The target is the SLAP domain-containing protein from Brochothrix, possibly a single domain of it.

Target sequence: MDWMDYPDTLSADELLEQLNQANIKDFKGYLLFNAYHFQAKLVSIYHALQASDTIVLDLYNPNTDTGEDLLIAMTIDGDYIIEQNKTTLVVPVSLEAVQVERYPYPAVVFLKAYTAKKITSTILADV

Starting binder sequence: SMSDIELLDKILDLIQAYAAGGGDEETKEEILRYRRQVRDPKGQVLVMESLAALSRAQSAEEVKEALAPIRRAFFELGNEVEAEAARQ

Modelled complex:
């Protein structure tokens, strides 16, 4: 996989830029990468999660700057992969905060681990 | 005013809500209002094709199956629109 050689230190923005420059739009037709950095989409996802249950996720106030948080991908089932503070969130299409999965590493590391089938997720398909 | 990228993203959200809500007319009318603002003719066609595909779905499973190619088509068109803007 092309991204297996990417540095583990890539930011979310750099990861998406590398994928776009390589003309990589998806992984196996399943993960659809967010080449356009739709920040408004990320804010709307956070609003929905916060309305569901803010205690479970330690989410930021939607009126607070999201900083360098970025939507990485959407699956063809409507689930989301987000990088937040160098961690990776996997958000189900239901947008139920209690079901969000958090991984203690940035999206580039998550993508490598997912590609290597080292991720056990109740949300993402095993492709 | 919203860019085509922002419009397509908003429209996809509304299409997903429309599918989840059982096809309510109010959401459909909102989709069509945003569609009129899209400048790229391929975007205007994609919205109508997506609504047509959802109108043919007769079960929750068929809705899910219809949404996958819709999500792909919107992301692919967004890529095309952004790539074109970057070449200017």
């Amino acid at each position: 996989m092309d991204w297996m050689d990417y540095p583990d230190t890539l930011s979310a923005d750099e990861l998406l830029e590398q994928l776009n420059q390589a003309n990589i739009k998806d992984f196996k037709g399943y993960l659809l990468f967010n080449a356009y950095h739709f920040q408004a989409k990320l804010v709307s996802i956070y609003h929905a999660l916060q309305a569901s249950d803010t205690i479970v996720l330690d989410l930021y106030n939607p009126n607070t700057d999201t900083g360098e948080d970025l939507l990485i991908a959407m699956t063809i089932d409507g689930d989301y992969i987000i990088e937040q503070n160098k961690t990776t969130l996997v958000v189900p299409v239901s947008l139920e905060a209690v079901q969000v999965e958090r991984y203690p590493y940035p999206a580039v590391v998550f993508l490598k681990a997912y590609t290597a089938k080292k991720i056990t997720s109740t949300i993402l398909a095993d492709v | 005013s919203m860019s085509d990228i922002e419009l397509l993203d908003k429209i996809l959200d509304l299409i997903q809500a429309y599918a989840a809500g059982g096809g309510d007319e109010e959401t459909k009318e909102e989709i069509l209002r945003y569609r009129r603002q899209v400048r790229d003719p391929k975007g205007q066609v994609l919205v109508m094709e997506s609504l047509a595909a959802l109108s043919r779905a007769q079960s929750a499973e068929e809705v899910k199956e219809a949404l996958a190619p819709i999500r792909r088509a919107f992301f692919e068109l967004g890529n095309e629109v952004e790539a074109e803007a970057a070449r200017q």

All structures and effects reported here were computed by prediction, and none was measured.

Trial 1 changed N to Q at position 79, in binder helix 4. The variant's predicted binding was stronger than that of the starting design. N79 had rested against target A35 and Y36. Q79 lay against N34, Y36 and F38 and hydrogen-bonded to the backbone of A35 and Y36, so its extra methylene probably brought the amide within reach of that loop. Nearby, binder D9 and E82 gained hydrogen bonds, while D13 lost its salt bridge to target K41. This variant became the parent.

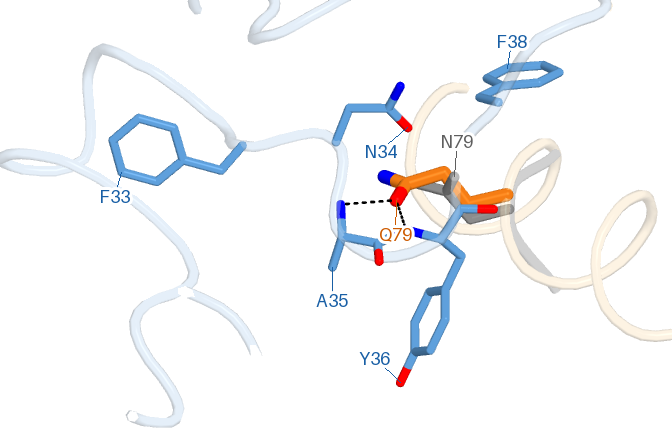
N to Q at position 79 near target N34, A35, Y36 and F38, with the old side chain gray, the new one orange and target residues blue, and the old binder overlaid on the new pose. Dashes in these pictures mark polar contacts in a single prediction; a bond that most other predictions lack is treated as absent in the text.

Trial 2 combined I to A at position 5, R to Q at position 35 and R to K at position 71. Of the two designs, the parent was by far the better predicted binder. In the parent, I5 (helix 1) touched target F38, R35 (helix 2) had no stable contact, and R71 (helix 4) lay against target D77 and hydrogen-bonded to the I76 backbone. The variant could not be placed reliably, and no single mutation could be blamed.

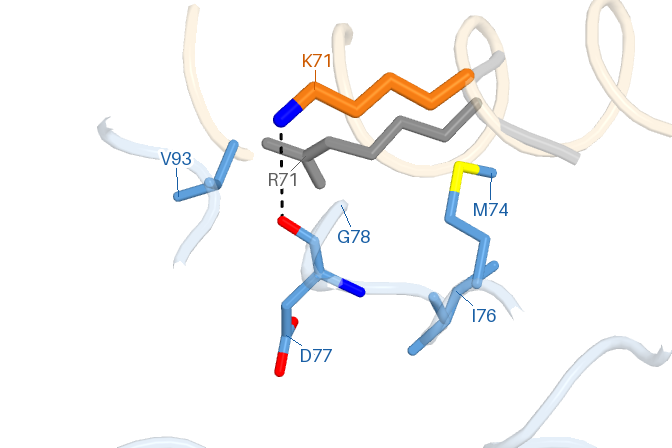
R to K at position 71, with target M74, I76 and D77.

Trial 3 changed R to E at position 72, F to M at position 75 and E to L at position 82, all in helix 4. These mutations would probably compromise binding severely. R72 had touched target L32, F75 had nestled among L32, N34, F38, L71 and M74, and E82 had hydrogen-bonded to the Q39 and A40 backbone. A charge, an aromatic ring and a hydrogen-bonding group were altered together, and no dependable pose emerged.

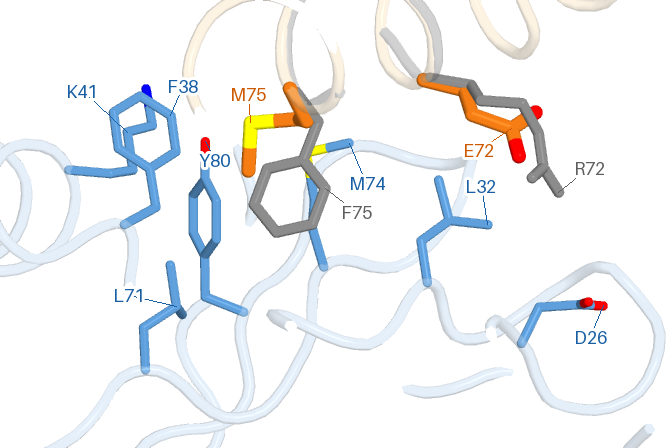
F to M at position 75 and R to E at position 72, overlaid on the parent's pose near target L32, F38 and M74.

Trial 4 changed Q to R at position 16, in helix 1. Binding was predicted to be weaker than the parent's. Both side chains only grazed target V93, so the contacts did not explain the loss.

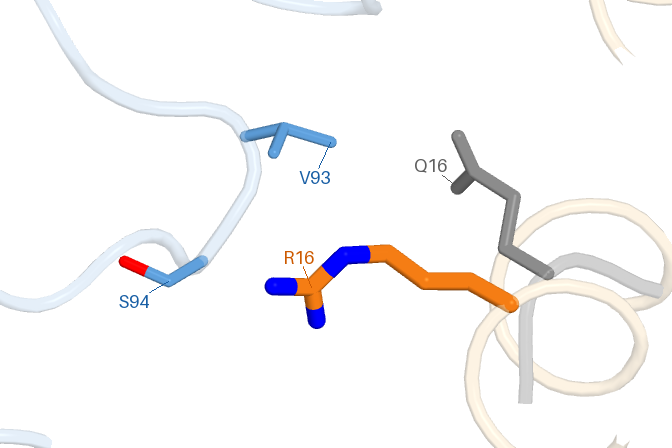
Q to R at position 16, with target V93 and S94.

Trial 5 changed R to E at position 71. The parent was the better modelled binder by a wide margin. The variant had no reliable pose. Glutamate cannot donate arginine's hydrogen bond to the target's I76 backbone, and its negative charge would probably be unwelcome beside D77.

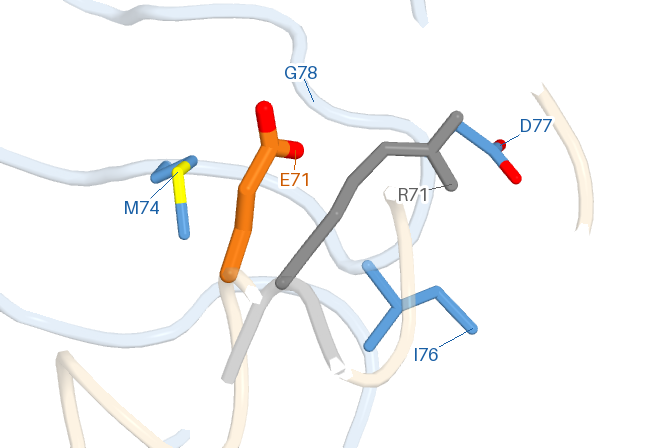
R to E at position 71, with target M74, I76 and D77.

Trial 6 changed D to N at position 9, in helix 1. This would be expected to impair binding greatly. D9 had formed a salt bridge with target K41 and a hydrogen bond with S44, whereas N9 only touched F38. The binder shifted, and Q79 exchanged its backbone bond to target A35 for one to F33. Since the two side chains are similar in size, the lost charge was the likely cause.

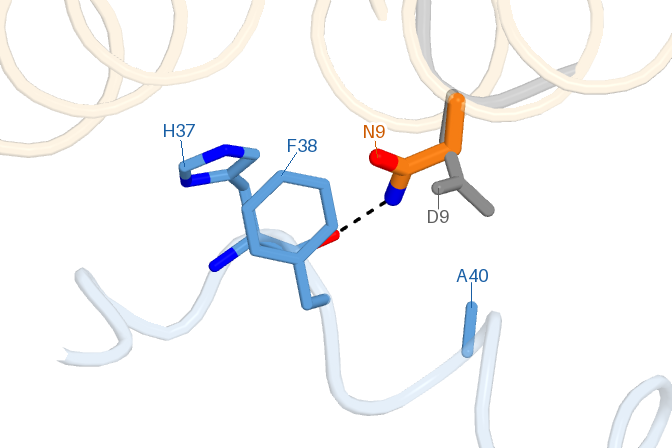
D to N at position 9 near target H37, F38 and A40, with the old binder overlaid on the new pose.

Trial 7 combined R to Q at position 71, F to Y at position 75 and E to D at position 82. Computed binding fell far below the parent's. With no trustworthy pose, the causes could not be separated. Glutamine removed the charge beside target D77, tyrosine brought a hydroxyl to a largely nonpolar patch, and aspartate shortened the reach toward Q39 and A40.

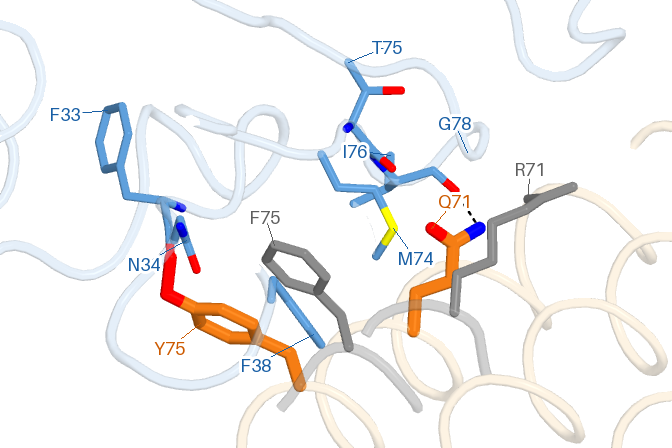
F to Y at position 75 and R to Q at position 71, with target F33, F38, M74 and I76.

Trial 8 combined D to E at position 9, R to F at position 71 and E to D at position 82. The prediction strongly favored the parent, and the variant's placement was uncertain. Both acidic positions kept their charge but changed length, while phenylalanine offered no hydrogen bond to target I76. Any of these could have contributed.

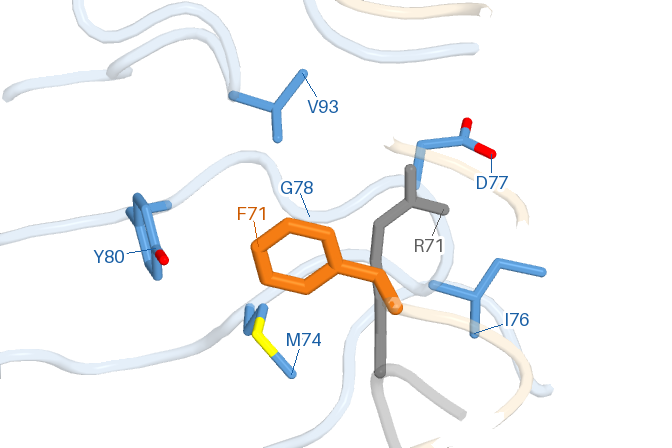
R to F at position 71, with target M74, I76, D77 and Y80.

Trial 9 changed A to K at position 52, in helix 3. This mutation would probably improve binding. Neither residue made a lasting contact with the target, so the contacts gave no reason for the gain. The variant became the parent.

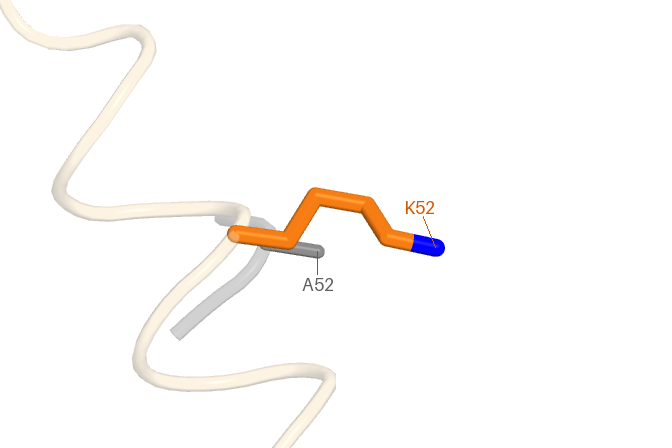
A to K at position 52, with no target residue close enough to be drawn.

Trial 10 changed I to A at position 5 alone. Predicted binding was much weaker than the parent's. A5 still touched target F38, and D13 regained its salt bridge with K41, but E82 lost its bond to the A40 backbone. A methyl group may have covered the F38 ring too sparsely in this setting.

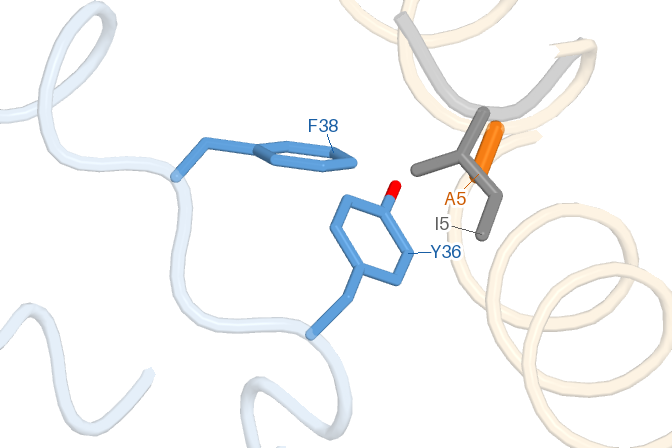
I to A at position 5 near target Y36 and F38, with the old binder overlaid on the new pose.

Trial 11 changed G to V at position 78, in binder helix 4. Of the two, the parent was expected to bind better. The glycine had brushed target F38, but the valine found no stable contact and the pose moved. Binder F75 lost target F38 and L71, and D9 lost S44, although D13 paired with K41. The added bulk seemed not to fit this arrangement.

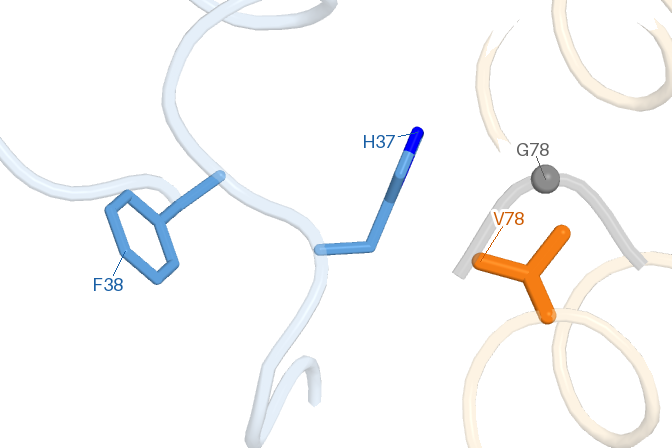
G to V at position 78, with target H37 and F38.

Trial 12 changed R to Q at position 72. Binding would probably suffer from this mutation. Q72 touched target L32 as R72 had, but binder R71 lost contact with target G78, and Q79 with target N34. The shorter, neutral side chain may have held helix 4 less snugly.

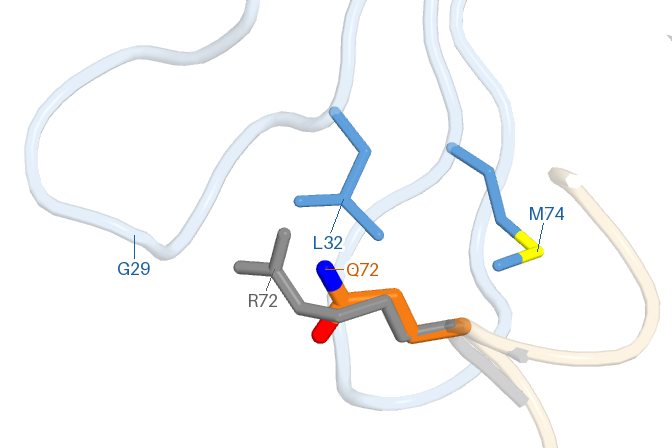
R to Q at position 72, with target G29, L32 and M74.

Trial 13 changed R to W at position 72. Modelled binding was far weaker than the parent's. W72 kept the contact with target L32 and added one with D26, so lost contacts were not the explanation. Together with the glutamine result, this suggested that a long, flexible, positive side chain suited a site near the acidic D26.

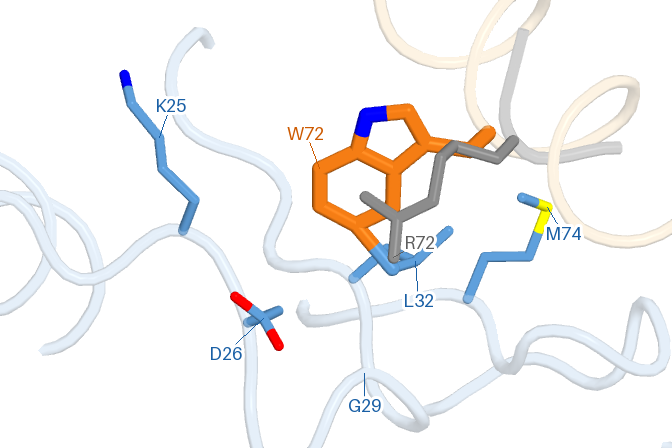
R to W at position 72, with target D26, G29 and L32.

Trial 14 combined T to Q at position 27, A to V at position 66 and G to V at position 78. The parent was again the better predicted binder. None of the new residues, in helices 2 and 4, held a contact with the target. As with V78 alone, binder F75 lost target F38 and L71, and D9 lost S44. The two added mutations did not rescue the valine.

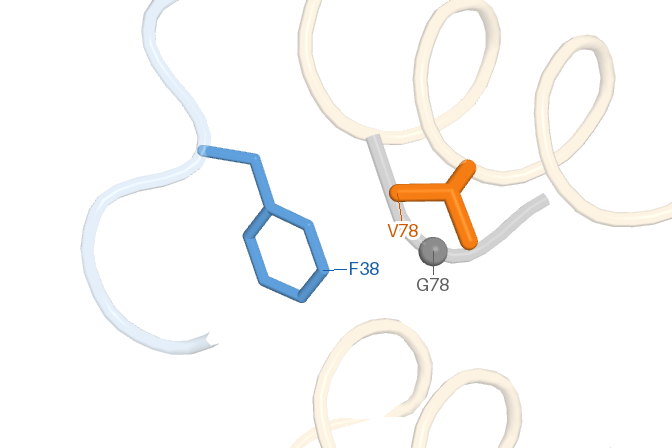
G to V at position 78, with target F38.

Trial 15 combined I to A at position 5, L to M at position 12 and G to V at position 78. Together these would probably improve binding greatly. L12, in helix 1, had made no stable contact, but M12 reached target M74. Binder A5, E6, D9 and V78 all touched target F38, and D13 paired with K41, although F75 and D9 lost the same contacts as in trial 14.

A5 and V78 had each been unfavorable alone. The smaller residue at position 5 may have made room for valine beside F38, or the flexible methionine may have settled the binder differently. M12 was never tested separately, so the gain belonged to the combination, which became the parent.

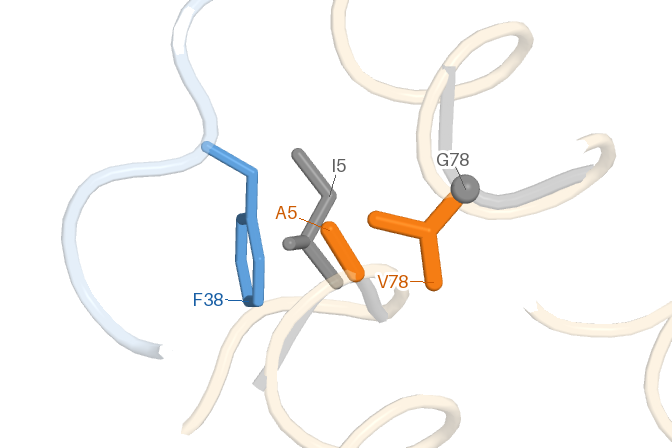
I to A at position 5 and G to V at position 78 near target F38, with the old binder overlaid on the new pose.

Trial 16 combined D to E at position 9, A to I at position 68 and R to K at position 71. Predicted binding was far poorer than the parent's, with no convincing pose. D9 had paired with target K41, A68 in helix 4 had touched I76, and R71 had lain against M74, D77 and G78 while bonding to the I76 backbone. Both charges were kept, so altered size or geometry was the likely problem, though at which position was unclear.

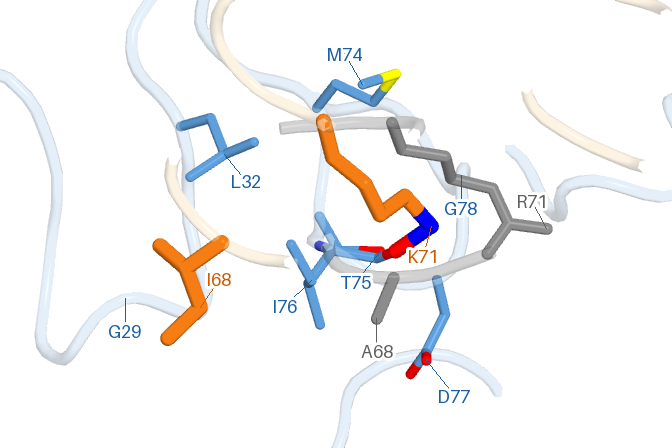
R to K at position 71 and A to I at position 68, with target L32, M74, I76 and D77.

Trial 17 changed R to E at position 71 in the new parent. The prediction favored the parent heavily. As in trial 5, no reliable pose was found, suggesting that the new contacts around target F38 could not offset an acid facing D77 and the loss of the bond to I76.

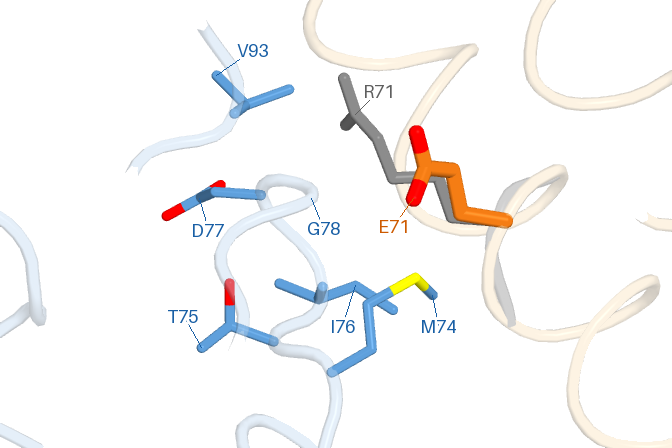
R to E at position 71, overlaid on the parent's pose near target M74, I76 and D77.

Trial 18 combined A to M at position 5, R to M at position 71 and E to K at position 82. These mutations would be expected to weaken binding sharply. Both residues replaced at positions 5 and 82 had touched target F38, and methionine at 71 lacked arginine's charge and hydrogen-bond donors. The pose was too uncertain to apportion the loss.

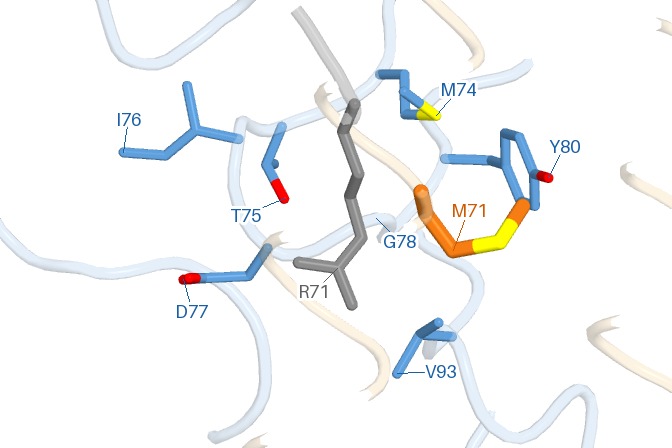
R to M at position 71, with target M74, I76, D77 and Y80.

Trial 19 changed R to S at position 71. Computed binding was far weaker than the parent's, and the variant could not be placed with confidence. Serine is neutral and probably too short to reach target M74, I76 and D77. This implied that arginine made a contribution of its own, beyond avoiding glutamate's repulsion.

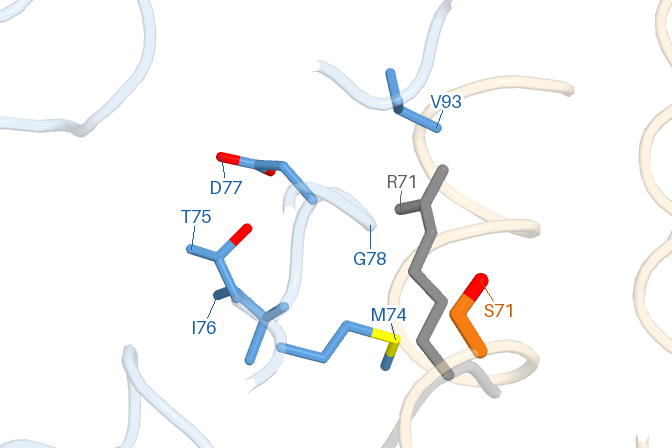
R to S at position 71, with target M74, I76 and D77.

The best design overall came from trial 15 and carried the new residues A5, M12, K52, V78 and Q79. Its modelled interface was confident, and its predicted binding was far stronger than the starting design's.

Final binder sequence: SMSDAELLDKIMDLIQAYAAGGGDEETKEEILRYRRQVRDPKGQVLVMESLKALSRAQSAEEVKEALAPIRRAFFELVQEVEAEAARQ

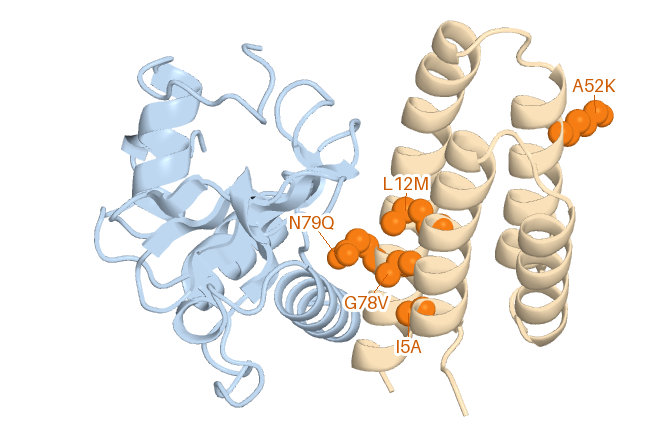
The final complex, with the target pale blue, the binder pale orange and the side chains that differ from the start as orange spheres.

The predictions favored a binder that met this target with helices 1 and 4. They favored arginine at position 71, bonded to the target's I76 backbone beside D77, and every variant lacking it lost a reliable pose. They also favored aspartate at 9 opposite target K41, arginine at 72 against G29 and L32, and glutamine at 79 to reach the backbone of A35 and Y36. Binder F75 covered the largely nonpolar patch of target L32, F33 and M74, with A68 against I76 and E82 against F38, although these three binder positions were never varied alone.

Around target F38 and M74, the predictions favored the nonpolar A5, M12 and V78 as a set, and they favored lysine at 52 for reasons the contacts did not reveal. They argued against replacing R71, neutralizing D9, putting glutamine or tryptophan at 72 or arginine at 16, and introducing A5 or V78 by itself.